Q: The target is a DUF4440 domain-containing protein from Nocardia: MSADEARLLELLDAQTAAWAAGDGVAFAATFTEDADFVSVIGEFVRGRARLAEVMQQGFDGFMKGTRLSSPRETTIRFPAPDVAVLVTNGVCVLRDGANTCRSEDLSIQTRTAVRVNGQWLFTSFQNTRIRSAP

The starting binder is a nanobody, numbered sequentially along its chain: QVQLVESGGGLVQAGGSLRLSCAASGFIKGIVLSGWYRQAPGKQRELVAAILIDGEIIYADFVEGRFTISRGNAKNTVYLQMNSLSVEDTAVYYCATLHEKSKDFYTLYWGQGTQVTVSS

The two are predicted to dock like this:
Amino acid sequence: MSADEARLLELLDAQTAAWAAGDGVAFAATFTEDADFVSVIGEFVRGRARLAEVMQQGFDGFMKGTRLSSPRETTIRFPAPDVAVLVTNGVCVLRDGANTCRSEDLSIQTRTAVRVNGQWLFTSFQNTRIRSAP
Amino acid sequence: QVQLVESGGGLVQAGGSLRLSCAASGFIKGIVLSGWYRQAPGKQRELVAAILIDGEIIYADFVEGRFTISRGNAKNTVYLQMNSLSVEDTAVYYCATLHEKSKDFYTLYWGQGTQVTVSS
Repeated sequence: MSADEARLLELLDAQTAAWAAGDGVAFAATFTEDADFVSVIGEFVRGRARLAEVMQQGFDGFMKGTRLSSPRETTIRFPAPDVAVLVTNGVCVLRDGANTCRSEDLSIQTRTAVRVNGQWLFTSFQNTRIRSAP
Repeated sequence: QVQLVESGGGLVQAGGSLRLSCAASGFIKGIVLSGWYRQAPGKQRELVAAILIDGEIIYADFVEGRFTISRGNAKNTVYLQMNSLSVEDTAVYYCATLHEKSKDFYTLYWGQGTQVTVSS
């Protein structure tokens, strides 16, 4: 079996791939059924099913054609054997074919992951816009 | 901190081969995973291959046996042998390393990337 770290990186990659594909169901599938999602503007979305719906509406509309940038830094911490906390720093939503983030668009994100039935899934997400920082 | 420097990219004809190298310097202790990602213009950065500290290797499905990841003796160098290249392999290739900075705390570092261009 791969190390838990590698599986968590794969989970993160699956989430960003779902965004690039504009697939709300696939995006929400990286979360537990009862996950909490807090957007950069403070919108609170509860649960996988609602998250899939909200994300799909966005991908069909104002998020169409967007991608998530690769983070400049990713950290993973295991406060307990079946719990991980991930921080991705220096990320943005890339629009209009852009390949690099504008400094005013940079965010830092935190995620909590849990192991459920042998699989890692995210159970929380929060996105914070970085003010005056790279 | 850690600096990762990729080399070995360039222009190659379809069917050809390239060998990418990545050298880590600075604080290089605690590497538990080394790998290669790639990003084509307008596409998401994607895993190509990774090697774990215990020797386990992961390849993306699109590799289809064409690429081989390996690690240098000192564990601060990782290689990607790329054979049977096609136009779809054109991308910037990034080295990545995951370091255990302290017990149960890991940081992922990235290189600046090396361009691979496959012409038909």

Where do they meet?

A: The binder's CDR3 runs along a target strand, making backbone hydrogen bonds to target T74, I76 and the adjoining F78. CDR1 and CDR2 rest against the helix around target A6, while framework residues 42 to 45 reach the loop around target R67 to S70. All structures and binding effects here are computed predictions, not measurements. Each step is compared with the reference, the best design up to that point.

Q: What does L52Y do in CDR2?

A: It underperforms in silico, so the start remains the reference. Leucine lies against target S2, A3 and A6. Tyrosine keeps only A6, adding a hydrogen bond to its backbone. Elsewhere, binder Q44 gains contact with target A17, and binder G42 loses its bond to target R67. The gains apparently cannot make up for leucine's broader fit.

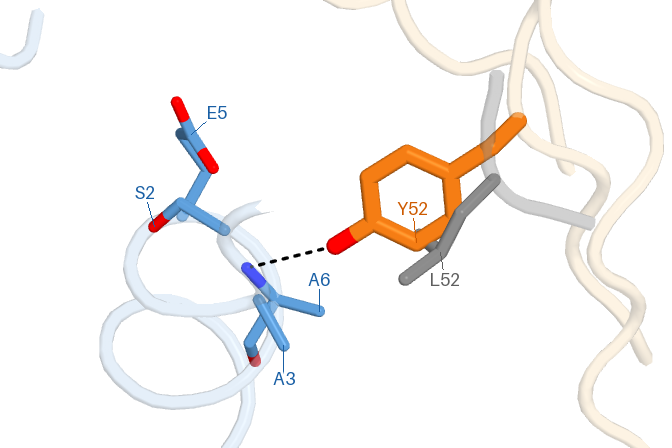
L52Y beside target S2, A3, E5 and A6, with the old side chain gray, the new one orange and target residues blue. Throughout, dashed lines are the polar contacts of just the one model drawn; the text counts only contacts that most of the models share.

Q: And L33I, in CDR1?

A: Predicted affinity increases greatly, and this becomes the reference. Leucine contacts target A6, whereas isoleucine reaches both E5 and A6. The two are equally large and hydrophobic, so branching closer to the backbone probably gives a better fit against the helix.

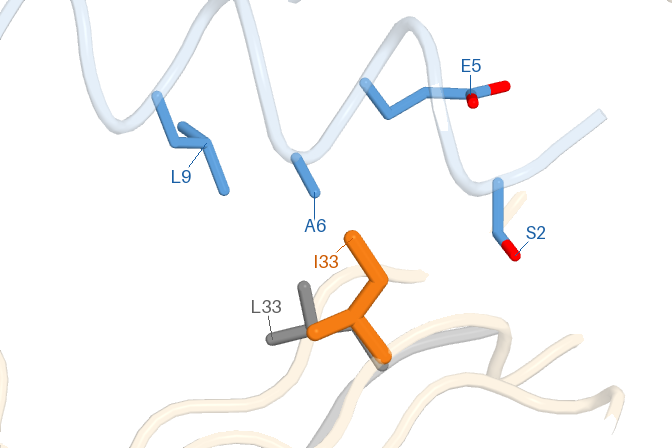
L33I with target S2, E5, A6 and L9.

Q: How does D104G fare in CDR3?

A: The modelled interface deteriorates sharply. Aspartate rests against target F78, and their backbones share a hydrogen bond. Glycine bonds to target I76 instead, and the binder sits differently. Its extra flexibility may let the loop slip out of alignment.

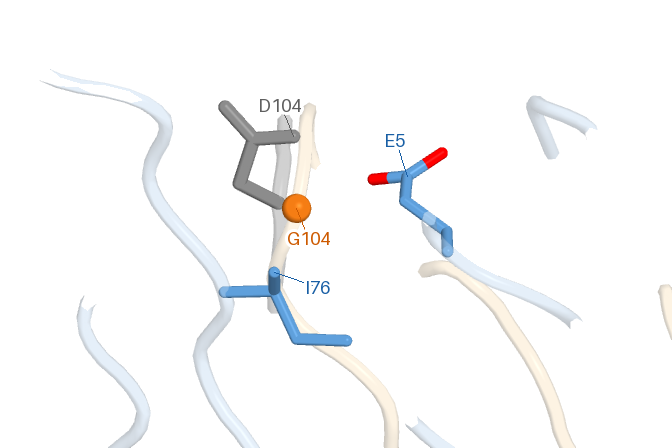
D104G near target E5 and I76, with the old binder laid onto the new pose.

Q: What about L52F/L108I, across CDR2 and CDR3?

A: The pair underperforms badly in silico. In the reference, binder L52 covers target S2, A3 and A6, while binder L108 contacts target L9 and T74. The variant cannot be placed reliably, so its contacts are unknown, and either replacement could be responsible.

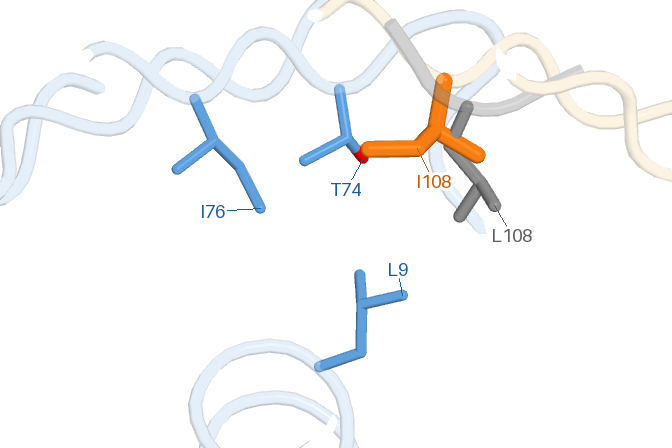
L108I with target L9, T74 and I76.

Q: What follows from D104N/T107R, both in CDR3?

A: The modelled interface improves, and both replacements enter the reference. Asparagine keeps aspartate's contacts with target F78. Arginine, like threonine, lies against target T75, but adds a salt bridge to target E73. Meanwhile, binder L108 loses contact with target L9. Pairing opposite charges is a plausible source of the gain, although this step isolates neither replacement.

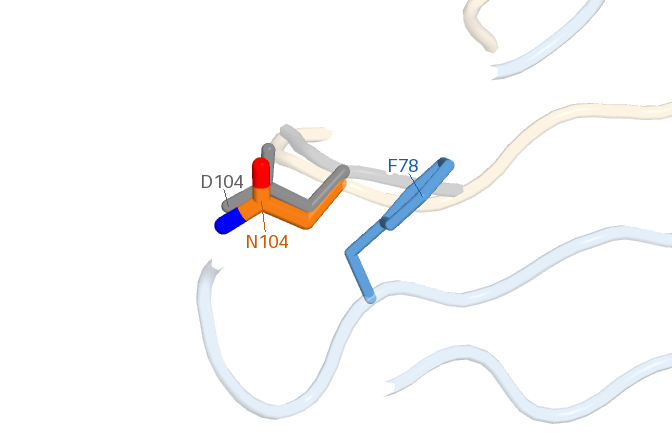
D104N beside target F78.

Q: How does L52Y behave on this reference?

A: Predicted affinity decreases steeply, so leucine stays. Of target S2, A3 and A6, tyrosine now retains only A3. Every variant with an aromatic ring here does worse, suggesting that this patch of small residues suits a more compact side chain.

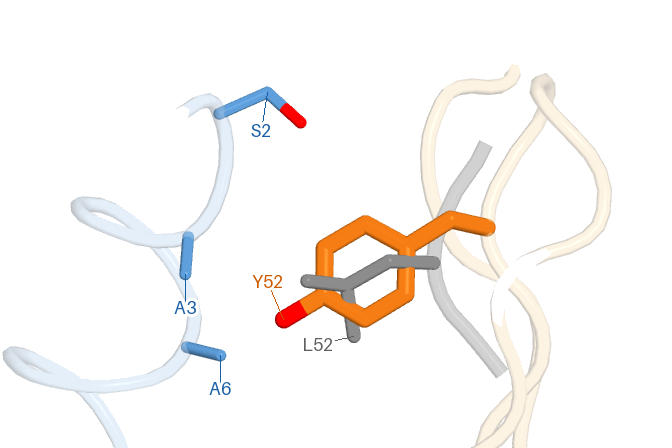
L52Y with target S2, A3 and A6.

Q: And I33N/E56Y, in CDR1 and CDR2?

A: This heavily underperforms in silico, with no dependable docking arrangement. Binder I33 normally sits against target E5 and A6, and binder E56 just grazes target R7. Polar asparagine may spoil the hydrophobic fit, while tyrosine removes a negative charge, but their effects cannot be separated here.

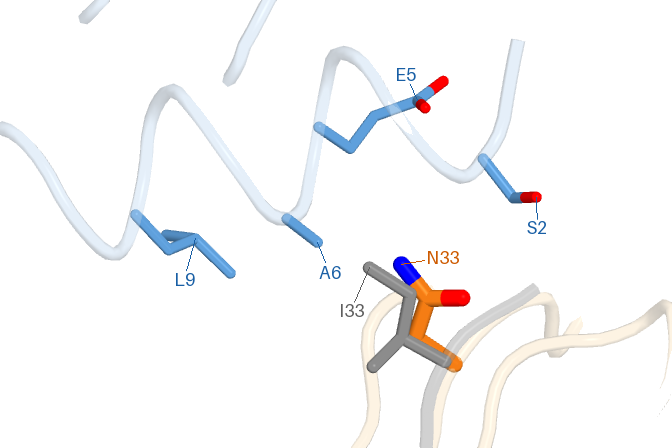
I33N with target S2, E5, A6 and L9.

Q: What does E56F do alone?

A: It causes a large decrease in predicted affinity, and the binder's placement becomes uncertain. Glutamate's marginal contact with target R7 does not explain so much. Longer-range attraction to that arginine may matter, or an aromatic ring may disturb CDR2. Either would also fit the variant containing E56Y.

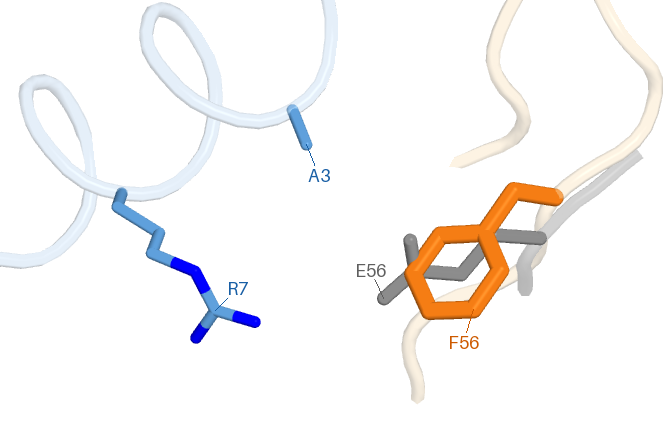
E56F near target A3 and R7.

Q: How about N104Y/Y106F in CDR3?

A: The modelled interface deteriorates severely, leaving no trustworthy pose. In the reference, binder N104 pairs with target F78. Binder Y106 lies against target E5, I76 and F78, hydrogen bonding to E5 and to the backbone of I76. Phenylalanine lacks the hydroxyl for a side-chain bond, but the added bulk at 104 could also be responsible.

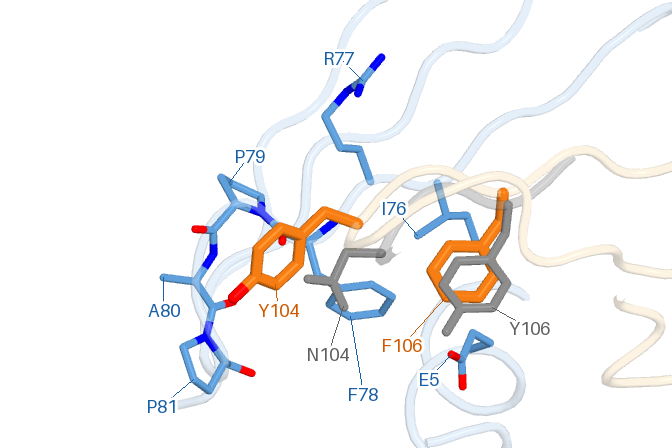
N104Y/Y106F laid onto the earlier design's pose, near target E5, I76, R77 and F78.

Q: And L98N/Y106L in the same loop?

A: Predicted affinity decreases greatly, and no reliable complex emerges. Binder L98 and Y106 both contact target E5 in the reference, with the tyrosine bridging helix and strand. Losing its ring and hydroxyl may break that bridge, though making position 98 polar could contribute too.

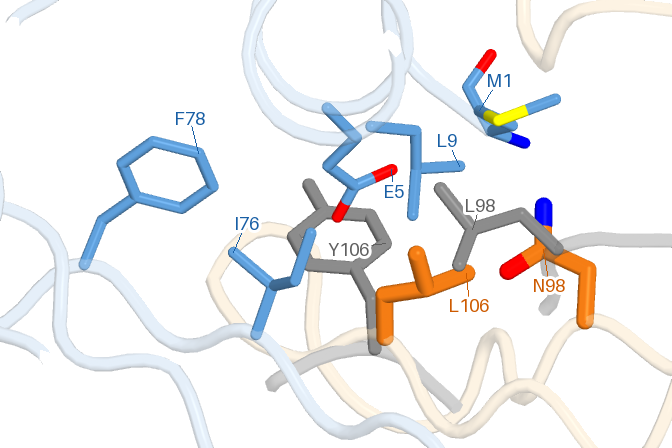
L98N/Y106L with target E5, L9, I76 and F78.

Q: What happens with N104W?

A: It underperforms in silico, and asparagine stays. Tryptophan preserves both the packing and the backbone bond with target F78, so the contacts do not explain the decline. Taken together, the variants at 104 suggest a preference for a small polar side chain over either a large ring or none.

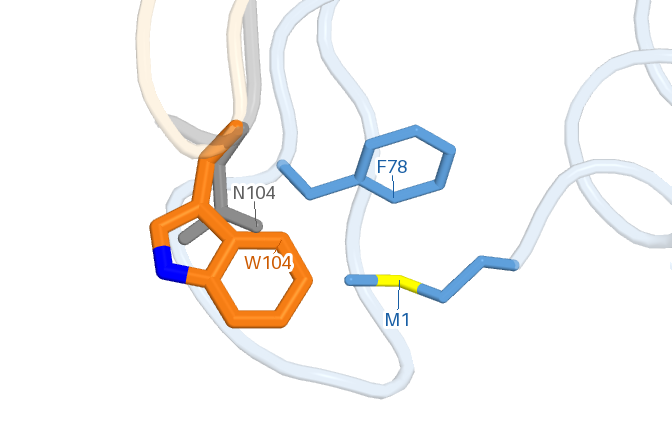
N104W beside target M1 and F78.

Q: What about the neighbouring replacement, F105S?

A: The modelled interface deteriorates markedly. Phenylalanine lies across target T75 and R77, whereas serine only brushes I76 and R77. A broad ring can cover threonine's methyl group and the carbon chain of arginine, and serine is probably too small and polar to do so.

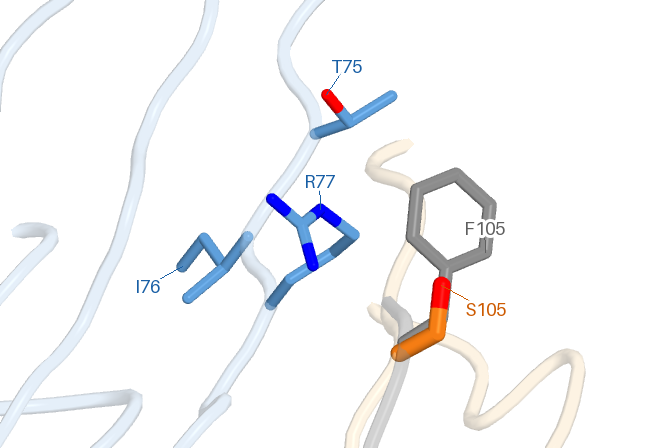
F105S with target T75, I76 and R77.

Q: And I28T/F105L, in CDR1 and CDR3?

A: The pair underperforms by a wide margin in silico. Neither residue at binder position 28 contacts the target consistently. At 105, the ring's packing gives way to glancing contacts with target T75, I76 and R77. This suggests that hydrophobicity alone is insufficient there, although an indirect effect of I28T remains possible.

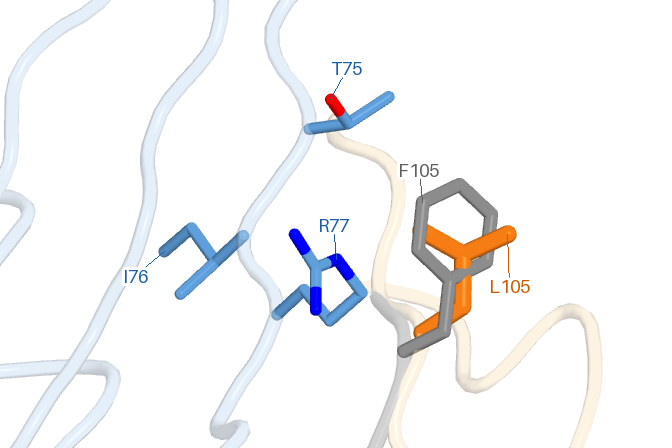
F105L with target T75, I76 and R77.

Q: What does L108Q do in CDR3?

A: Predicted affinity increases, making this the reference. Glutamine keeps the backbone bond to target T74 but gives up leucine's packing against it. Binder Q44 also recovers the bond to target L68's backbone seen in the starting design. With target L9 already out of contact, position 108 may be exposed enough to suit a polar side chain.

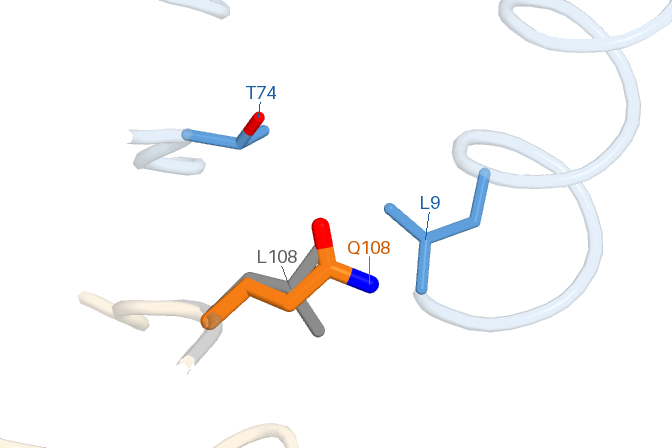
L108Q beside target L9 and T74.

Q: How does I53K fare in CDR2?

A: Predicted affinity is essentially unchanged, so the reference keeps isoleucine. It only skims target S2, and lysine makes no consistent contact. The position probably lies too near the rim for this replacement to matter.

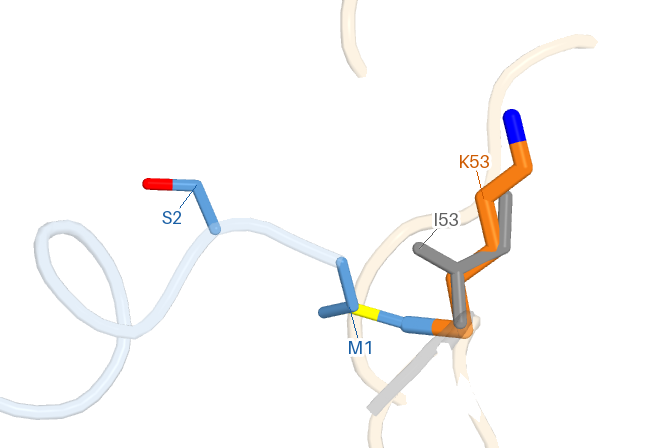
I53K near target M1 and S2.

Q: Which design is best overall?

A: The one carrying L33I/D104N/T107R/L108Q, which far outperforms the start in silico and has a confidently predicted interface.

Its sequence is: QVQLVESGGGLVQAGGSLRLSCAASGFIKGIVISGWYRQAPGKQRELVAAILIDGEIIYADFVEGRFTISRGNAKNTVYLQMNSLSVEDTAVYYCATLHEKSKNFYRQYWGQGTQVTVSS

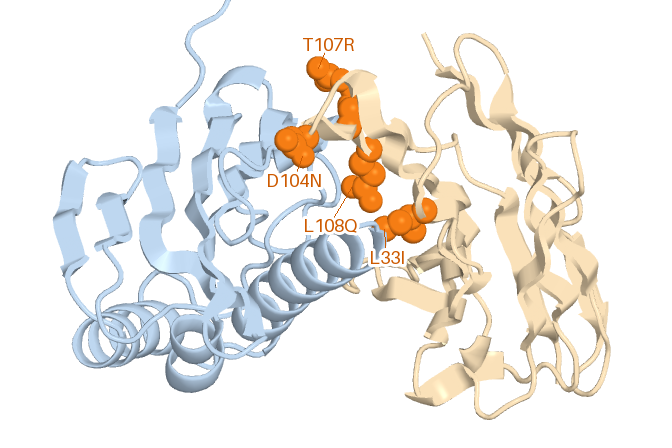
The whole final complex, with the target pale blue, the binder pale orange and side chains that differ from the start as orange spheres.

Q: What does this target want from a binder?

A: The predictions favor a CDR3 whose backbone pairs with target T74, I76 and F78. Along that loop, they favor a small polar residue at 104, phenylalanine at 105 to cover target T75 and R77, and glutamine at 108. Binder Y106, linking target E5 to the strand, and binder R107, facing target E73, also appear useful, although neither position is changed alone.

Against the target helix, they favor compact aliphatic side chains: isoleucine at binder 33 and leucine at 52, with L98 retained beside target E5. Binder E56 seems worth keeping despite its slight contact, and framework residues 42 to 45 supply hydrogen bonds to target R67, L68 and S70. The predictions argue against aromatic rings at binder 52 or 56, glycine or bulky residues at 104, and smaller side chains at 105.